# Substitutions in a nanobody directed at a DUF4286 domain-containing protein

The nanobody covered two helical stretches and their adjoining loops on the target, a DUF4286 domain-containing protein from Flavobacteriales. This surface mixed aliphatic and aromatic side chains with polar and charged ones. All structures and binding outcomes described here were computed, and none was measured.

Target sequence: MIYYNVTINIDQTVEQTWLSWMQNKHIAEVLATGLFQQARMVKIKTDQADGSTSYAVQYTADSMDDLDQYYREHAPRLREEGLQLFGDKMLAFRTELEHISDHYPQK

Starting nanobody: QVQLVESGGGLVRTGGSLRLSCAASGSVSGDYIAKWYRQAPGLQREWIATILDDGYANYASSVEGRFTGSRENEETVYLYLNNLEPEDTAVYYCEVWFLAEGKDYWGQGTQVTVSS

This is the structural model for those sequences.
Amino acid sequence: MIYYNVTINIDQTVEQTWLSWMQNKHIAEVLATGLFQQARMVKIKTDQADGSTSYAVQYTADSMDDLDQYYREHAPRLREEGLQLFGDKMLAFRTELEHISDHYPQK
Amino acid sequence: QVQLVESGGGLVRTGGSLRLSCAASGSVSGDYIAKWYRQAPGLQREWIATILDDGYANYASSVEGRFTGSRENEETVYLYLNNLEPEDTAVYYCEVWFLAEGKDYWGQGTQVTVSS
């Protein structure tokens, strides 16, 4: 299990439009590739001095092979969408995470 | 049913100007993202401008400084084409994505021809 984690820092002047676009269009387009099982979007609650806000979207892939296929066949187009809309007001950082374990409270 | 109609294309001399418009017909409400594209004969469709619902605009480097996008009312998006060159000859398209509906609409295009 691999998590493709995209951390986005978004300028406050475009934040609400970007949120709507992410939730109503872009995440669905990424999932429509068939290479991810699900996506989770979260807000990073740390305040930024410049008034920007950070979010993370974590896409779950079965394997690195599926993620590598996403990079080859889909990522350039899908990344270009955000660049065309938001330019330098959106900064993205990408990390690949391998699942190790989940832990739950004891009964 | 929403339909987008581009207009304002035509024949113009090098150095001339045109104003393209993209208007929605039908019952659509809410904020939207508008994009302008162009396609010259034998080439792939090229993105040239985006206008967000708050008025922020972003441009391809090939047109930055010469083209200006604007929203003058809720129903119409404009693209001002200045200092036109023969290389700007293309069919120009608008795409509109309505935030609340989550749905894309495309126009049928308007021809711009720049003569030397």
């Amino acid at each position: 299990m691999i998590y493709y984690n995209v951390t986005i820092n978004i300028d406050q002047t475009v934040e609400q439009t970007w949120l709507s676009w992410m939730q109503n269009k872009h995440i669905a387009e990424v999932l429509a590739t068939g290479l991810f099982q699900q996506a989770r979007m979260v807000k990073i609650k740390t305040d930024q001095a410049d008034g920007s806000t950070s979010y993370a979207v974590q896409y779950t892939a079965d394997s690195m092979d599926d993620l590598d296929q996403y990079y080859r066949e889909h990522a350039p187009r899908l990344r270009e969408e955000g660049l065309q809309l938001f330019g330098d007001k959106m900064l993205a950082f990408r990390t690949e995470l391998e699942h190790i374990s989940d832990h739950y409270p004891q009964k | 049913q929403v339909q987008l109609v581009e207009s304002g294309g035509g024949l113009v001399r090098t150095g001339g100007s045109l104003r393209l418009s993209c208007a929605a017909s039908g019952s659509v409400s809410g904020d939207y993202i508008a994009k302008w594209y162009r396609q010259a004969p034998g080439l792939q469709r090229e993105w040239i401008a985006t206008i967000l619902d708050d008025g922020y605009a972003n441009y391809a480097s090939s047109v930055e400084g010469r083209f200006t996008g604007s929203r003058e009312n809720e129903e119409t998006v404009y693209l001002y084409l200045n200092n036109l060159e023969p290389e700007d000859t293309a069919v120009y398209y608008c795409e509109v994505w309505f935030l609340a509906e989550g749905k894309d609409y495309w126009g049928q295009g308007t021809q711009v021809t720049v003569s030397s």

Residues were numbered sequentially along each chain, without an antibody numbering scheme. In the starting model, the binder's CDR1 and CDR2 loops lay over target Val14, Thr17 and the segment from Leu83 to Lys89, while CDR3 followed the helix from Thr17 to Lys25. Each mutant was built from and compared with the current lead, initially the starting nanobody.

## Glutamate 95 to glutamine

Changing glutamate 95 to glutamine in CDR3 gave a mutant that scored below the current lead. Glu95 had only grazed target Lys25, and the mutant could not be placed reliably on the target. Glutamine has a similar size but no charge, so a longer-range attraction to the lysine may have been lost.

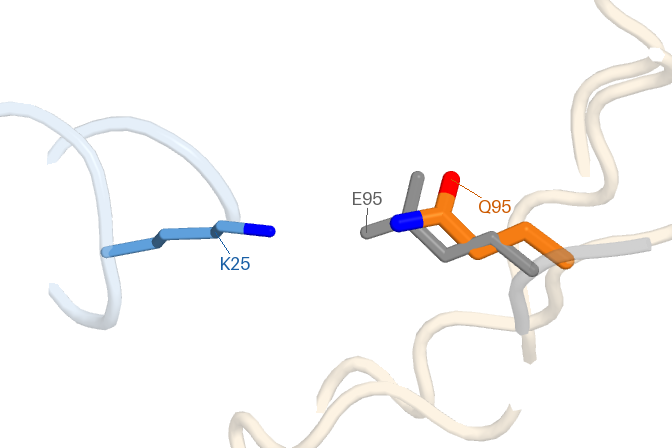
Glutamate 95 to glutamine beside target Lys25, with the old side chain in gray, the new one in orange and the target in blue. Here and below, any dashes link polar atoms that lie close in one sampled model; some don't hold up in repeat predictions, and the text doesn't count them.

## Asparagine 58 to glutamine

The CDR2 substitution of asparagine 58 to glutamine scored far below the current lead. Asn58 had formed hydrogen bonds with the backbone of target Leu83 and Gln84, whereas the mutant had no dependable binding geometry. Because glutamine retains the amide, its extra methylene probably put that group out of register with the backbone.

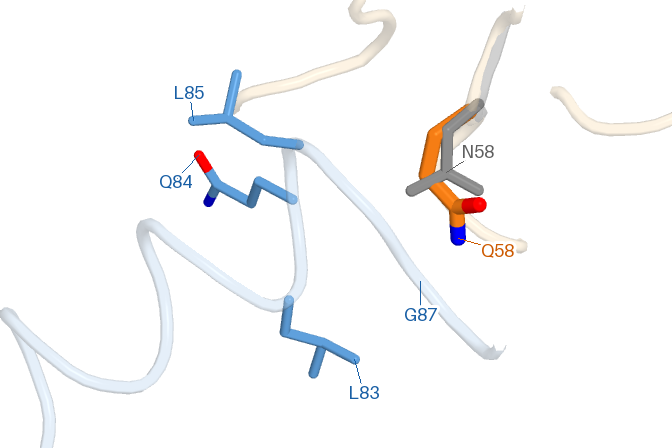
Asparagine 58 to glutamine, with target Leu83, Gln84, Leu85 and Gly87.

## Aspartate 104 to tyrosine

With aspartate 104 changed to tyrosine in CDR3, the design scored far below the current lead. The aspartate had made a salt bridge with target Lys25, which a neutral ring cannot do. Added bulk may have compounded the loss, although the modelled complex was too uncertain to show this.

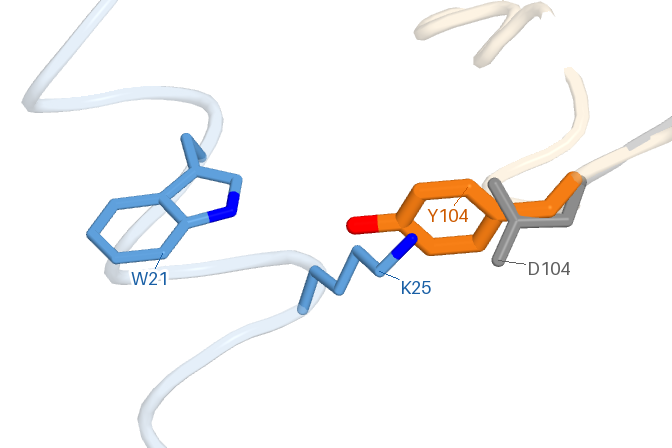
Aspartate 104 to tyrosine, laid onto the earlier design's pose, with target Trp21 and Lys25.

## Asparagine 58 to tyrosine

Asparagine 58 to tyrosine also scored far below the current lead. No trustworthy arrangement of the two chains emerged. A large ring was presumably unable to fit where the compact amide had bonded to the main chain of target Leu83 and Gln84.

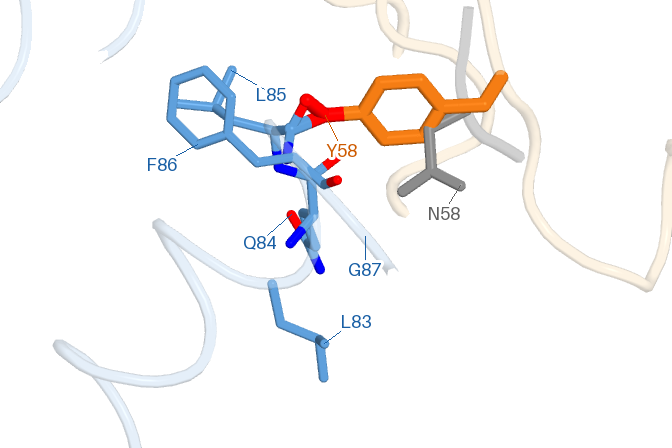
Asparagine 58 to tyrosine, with target Leu83 through Gly87.

## Asparagine 58 to methionine

Converting asparagine 58 to methionine left the design scoring far below the current lead, with its placement unresolved. Methionine is flexible, but it is longer than asparagine and its side chain donates no hydrogen bonds, so it probably could not maintain the link to the target backbone.

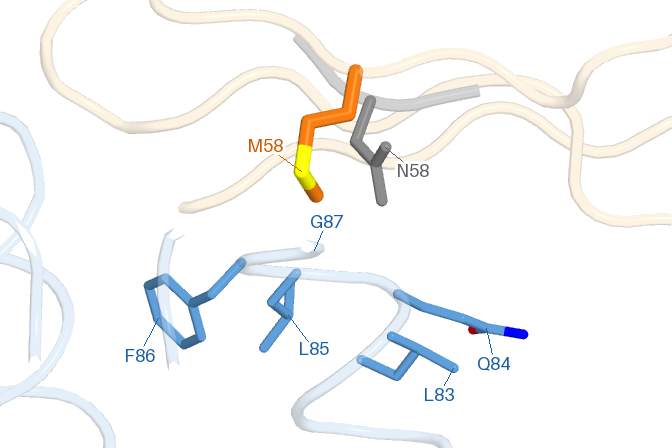
Asparagine 58 to methionine, with target Leu83 through Gly87.

## Asparagine 58 to lysine

The mutant carrying asparagine 58 to lysine scored far below the current lead, and its contacts could not be assigned with confidence. Lysine can donate hydrogen bonds, but from the charged tip of a long chain. Taken together, the substitutions here suggested that the backbone of target Leu83 and Gln84 called for a short polar partner.

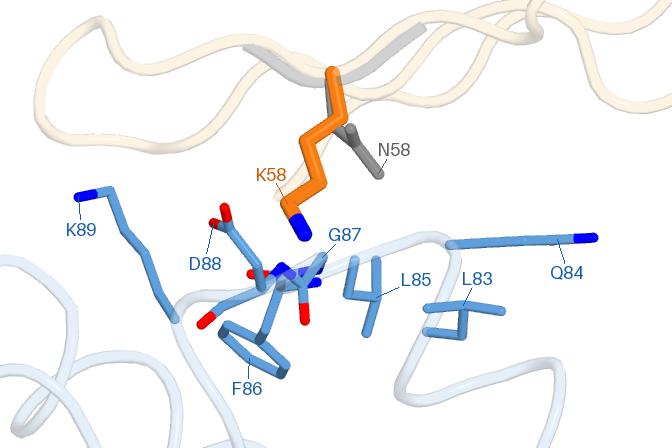
Asparagine 58 to lysine, laid onto the earlier design's pose, with target Leu83 through Lys89.

## Alanine 34 to threonine

Alanine 34 to threonine, in CDR1, scored above the current lead and was carried forward. Neither residue touched the target consistently, so contacts did not explain the gain. The branched side chain may have steadied its binder neighbours Ile33 and Lys35, both of which rested against target Leu85.

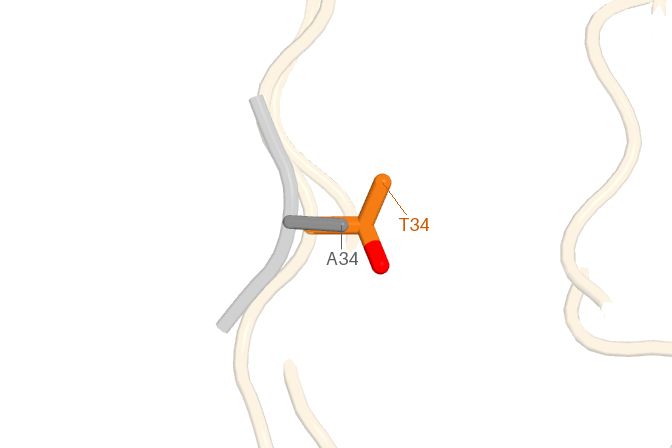
Alanine 34 to threonine, with no target residue close enough to be drawn.

## Aspartate 104 to serine

Changing aspartate 104 to serine produced a design that scored below the current lead, which now contained Thr34. The salt bridge to target Lys25 gave way to a marginal contact. The setback was smaller than with tyrosine, consistent with one cost for removing the charge and another for adding bulk.

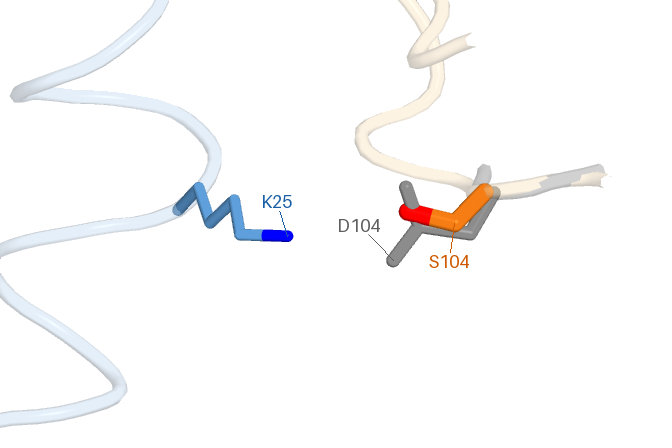
Aspartate 104 to serine, with target Lys25.

## Leucine 99 to methionine

In CDR3, leucine 99 to methionine scored about level with the current lead and was not adopted. Leu99 had lain against target Thr17 and Ser20, with a hydrogen bond from its backbone to target Asn24. Methionine lost the Ser20 contact but kept the others, suggesting that a flexible nonpolar chain of similar size was adequate.

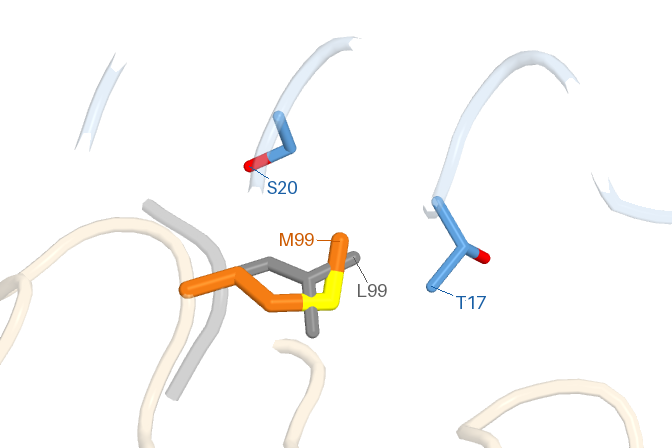
Leucine 99 to methionine, with target Thr17 and Ser20.

## Threonine 50 to asparagine

Threonine 50 to asparagine, in CDR2, scored below the current lead. Like threonine, asparagine bonded to the backbone of target Gln84 and touched Leu85, and it also pressed against Gln84. However, binder Lys35 lost both its hydrogen bond to Gln84 and its contact with Leu85. The penalty therefore seemed to come from disturbing a neighbour.

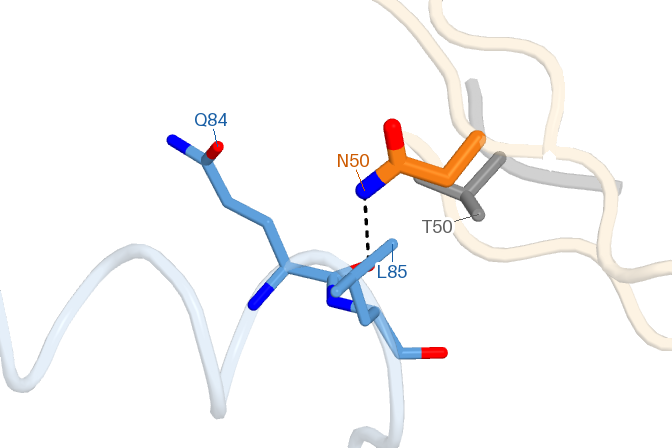
Threonine 50 to asparagine, with target Gln84 and Leu85.

## Leucine 99 to phenylalanine

When leucine 99 was changed to phenylalanine, the mutant scored far below the current lead. The model gave no reliable position for this binder. Since methionine had been tolerated, the rigid ring was probably too bulky for the helix surface at target Thr17 and Ser20.

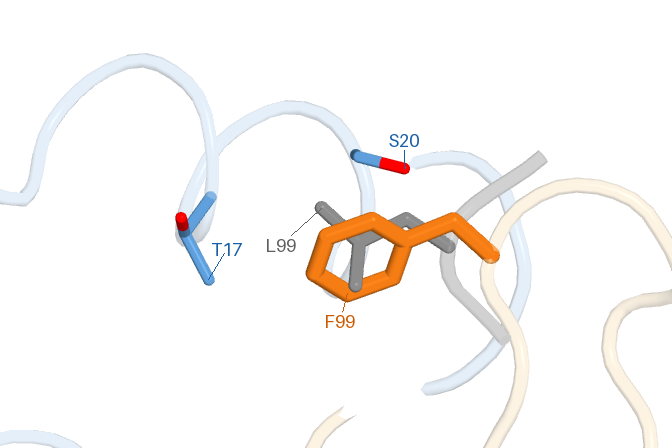
Leucine 99 to phenylalanine, with target Thr17 and Ser20.

## Aspartate 53 to proline

The CDR2 mutant with aspartate 53 changed to proline scored above the current lead and replaced it. Proline stayed against target Thr17 but gave up the aspartate's hydrogen bond to it, and the salt bridge between binder Asp104 and target Lys25 also disappeared. These losses did not account for an improvement. Proline restricts the backbone and may have held the loop in a favorable shape.

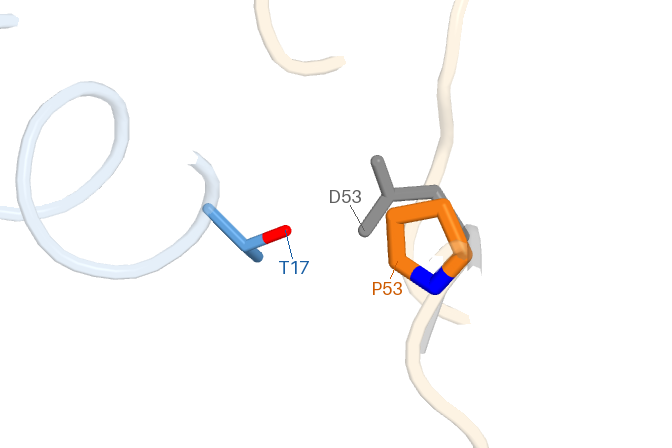
Aspartate 53 to proline, with target Thr17.

## Alanine 57 to threonine

Added to Thr34 and Pro53, alanine 57 to threonine scored above the current lead and was retained. This CDR2 position had no persistent contact with the target before or after, but binder Asp54 gained one with target Val14. An indirect adjustment of the loop was thus a plausible cause.

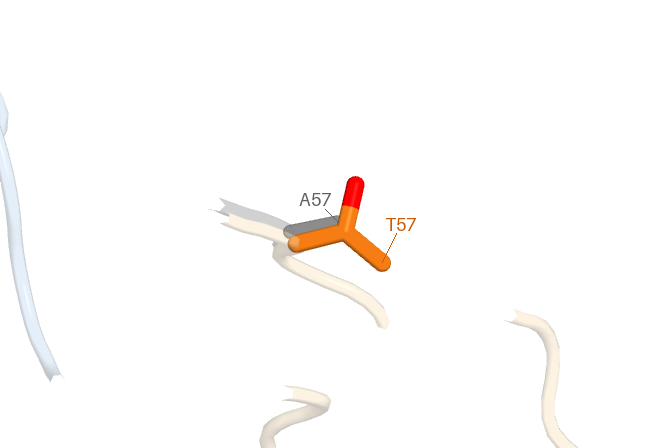
Alanine 57 to threonine, with no target residue near enough to be shown.

## Tyrosine 56 to phenylalanine

Tyrosine 56 to phenylalanine scored roughly on a par with the current lead, so tyrosine stayed. Both rings sat against target Val14, Phe86 and Lys89, but only tyrosine formed a hydrogen bond with the Phe86 backbone. The ring appeared to matter more than the hydroxyl at this CDR2 position.

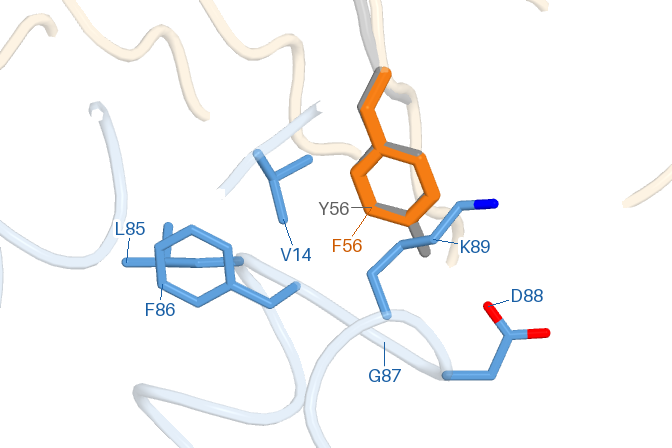
Tyrosine 56 to phenylalanine, with target Val14 and Leu85 through Lys89.

## Aspartate 54 to asparagine

Changing aspartate 54 to asparagine in CDR2 gave a mutant that scored about the same as the current lead and was not kept. Asp54 had touched target Val14 and hydrogen-bonded to Thr17, whereas Asn54 bonded to the backbone of target Thr13. The new interaction may have offset the old ones, with no evident need for the negative charge.

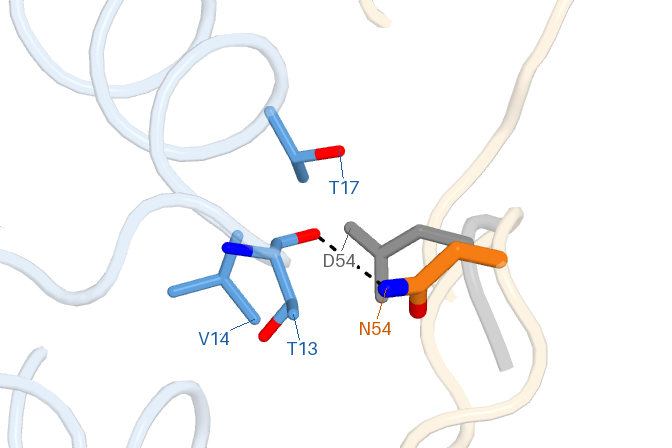
Aspartate 54 to asparagine, with target Thr13, Val14 and Thr17.

## Threonine 50 to asparagine alongside Pro53 and Thr57

Repeated in the altered CDR2, threonine 50 to asparagine again scored below the current lead. Asparagine preserved the backbone hydrogen bond to target Gln84 and the contact with Leu85, which binder Leu52 now reached as well. Binder Lys35 once more lost its hydrogen bond to Gln84, strengthening the inference that this bond mattered.

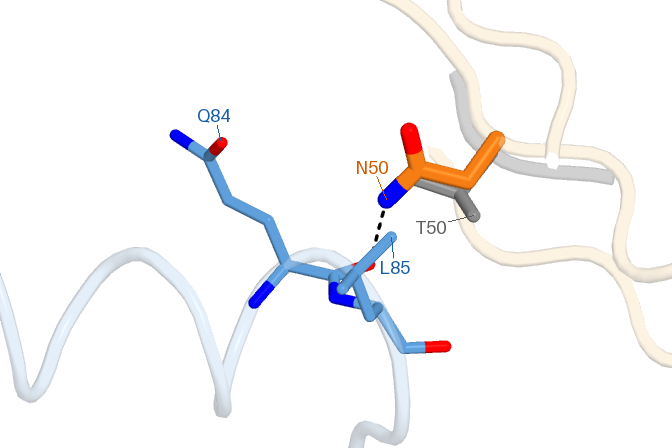
Threonine 50 to asparagine, shown beside target Gln84 and Leu85.

## The design combining Thr34, Pro53 and Thr57

The best design carried alanine 34 to threonine, aspartate 53 to proline and alanine 57 to threonine. It scored far above the starting nanobody, and its interface was predicted with confidence.

Final nanobody: QVQLVESGGGLVRTGGSLRLSCAASGSVSGDYITKWYRQAPGLQREWIATILPDGYTNYASSVEGRFTGSRENEETVYLYLNNLEPEDTAVYYCEVWFLAEGKDYWGQGTQVTVSS

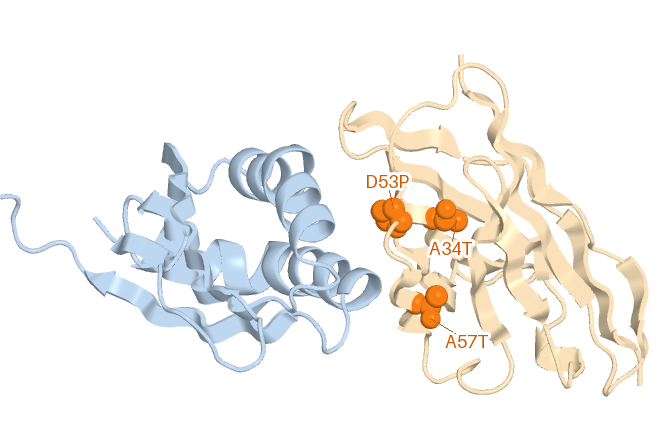
The final complex, with the target in pale blue, the binder in pale orange and the side chains that differ from the start as orange spheres.

## What the predictions favored

Around target Leu83, Gln84 and Leu85, the predictions favored a closely fitted polar group on the binder: asparagine at 58, threonine at 50 and an undisturbed Lys35. Nonpolar contacts came from binder Ile33, Trp47 and Leu52, while Trp97 covered target Trp21, Asn24 and Lys25, although these binder positions were never varied. Either tyrosine or phenylalanine suited binder position 56, leucine or methionine suited 99, and aspartate or asparagine suited 54.

The predicted gains came from proline at 53 and threonine at 34 and 57, probably through loop shape. The changes to avoid were longer side chains at 58, asparagine at 50, phenylalanine at 99 and removal of the negative charges at 95 and 104 near target Lys25, though those charges were tested only before the Asp104 salt bridge disappeared from the model.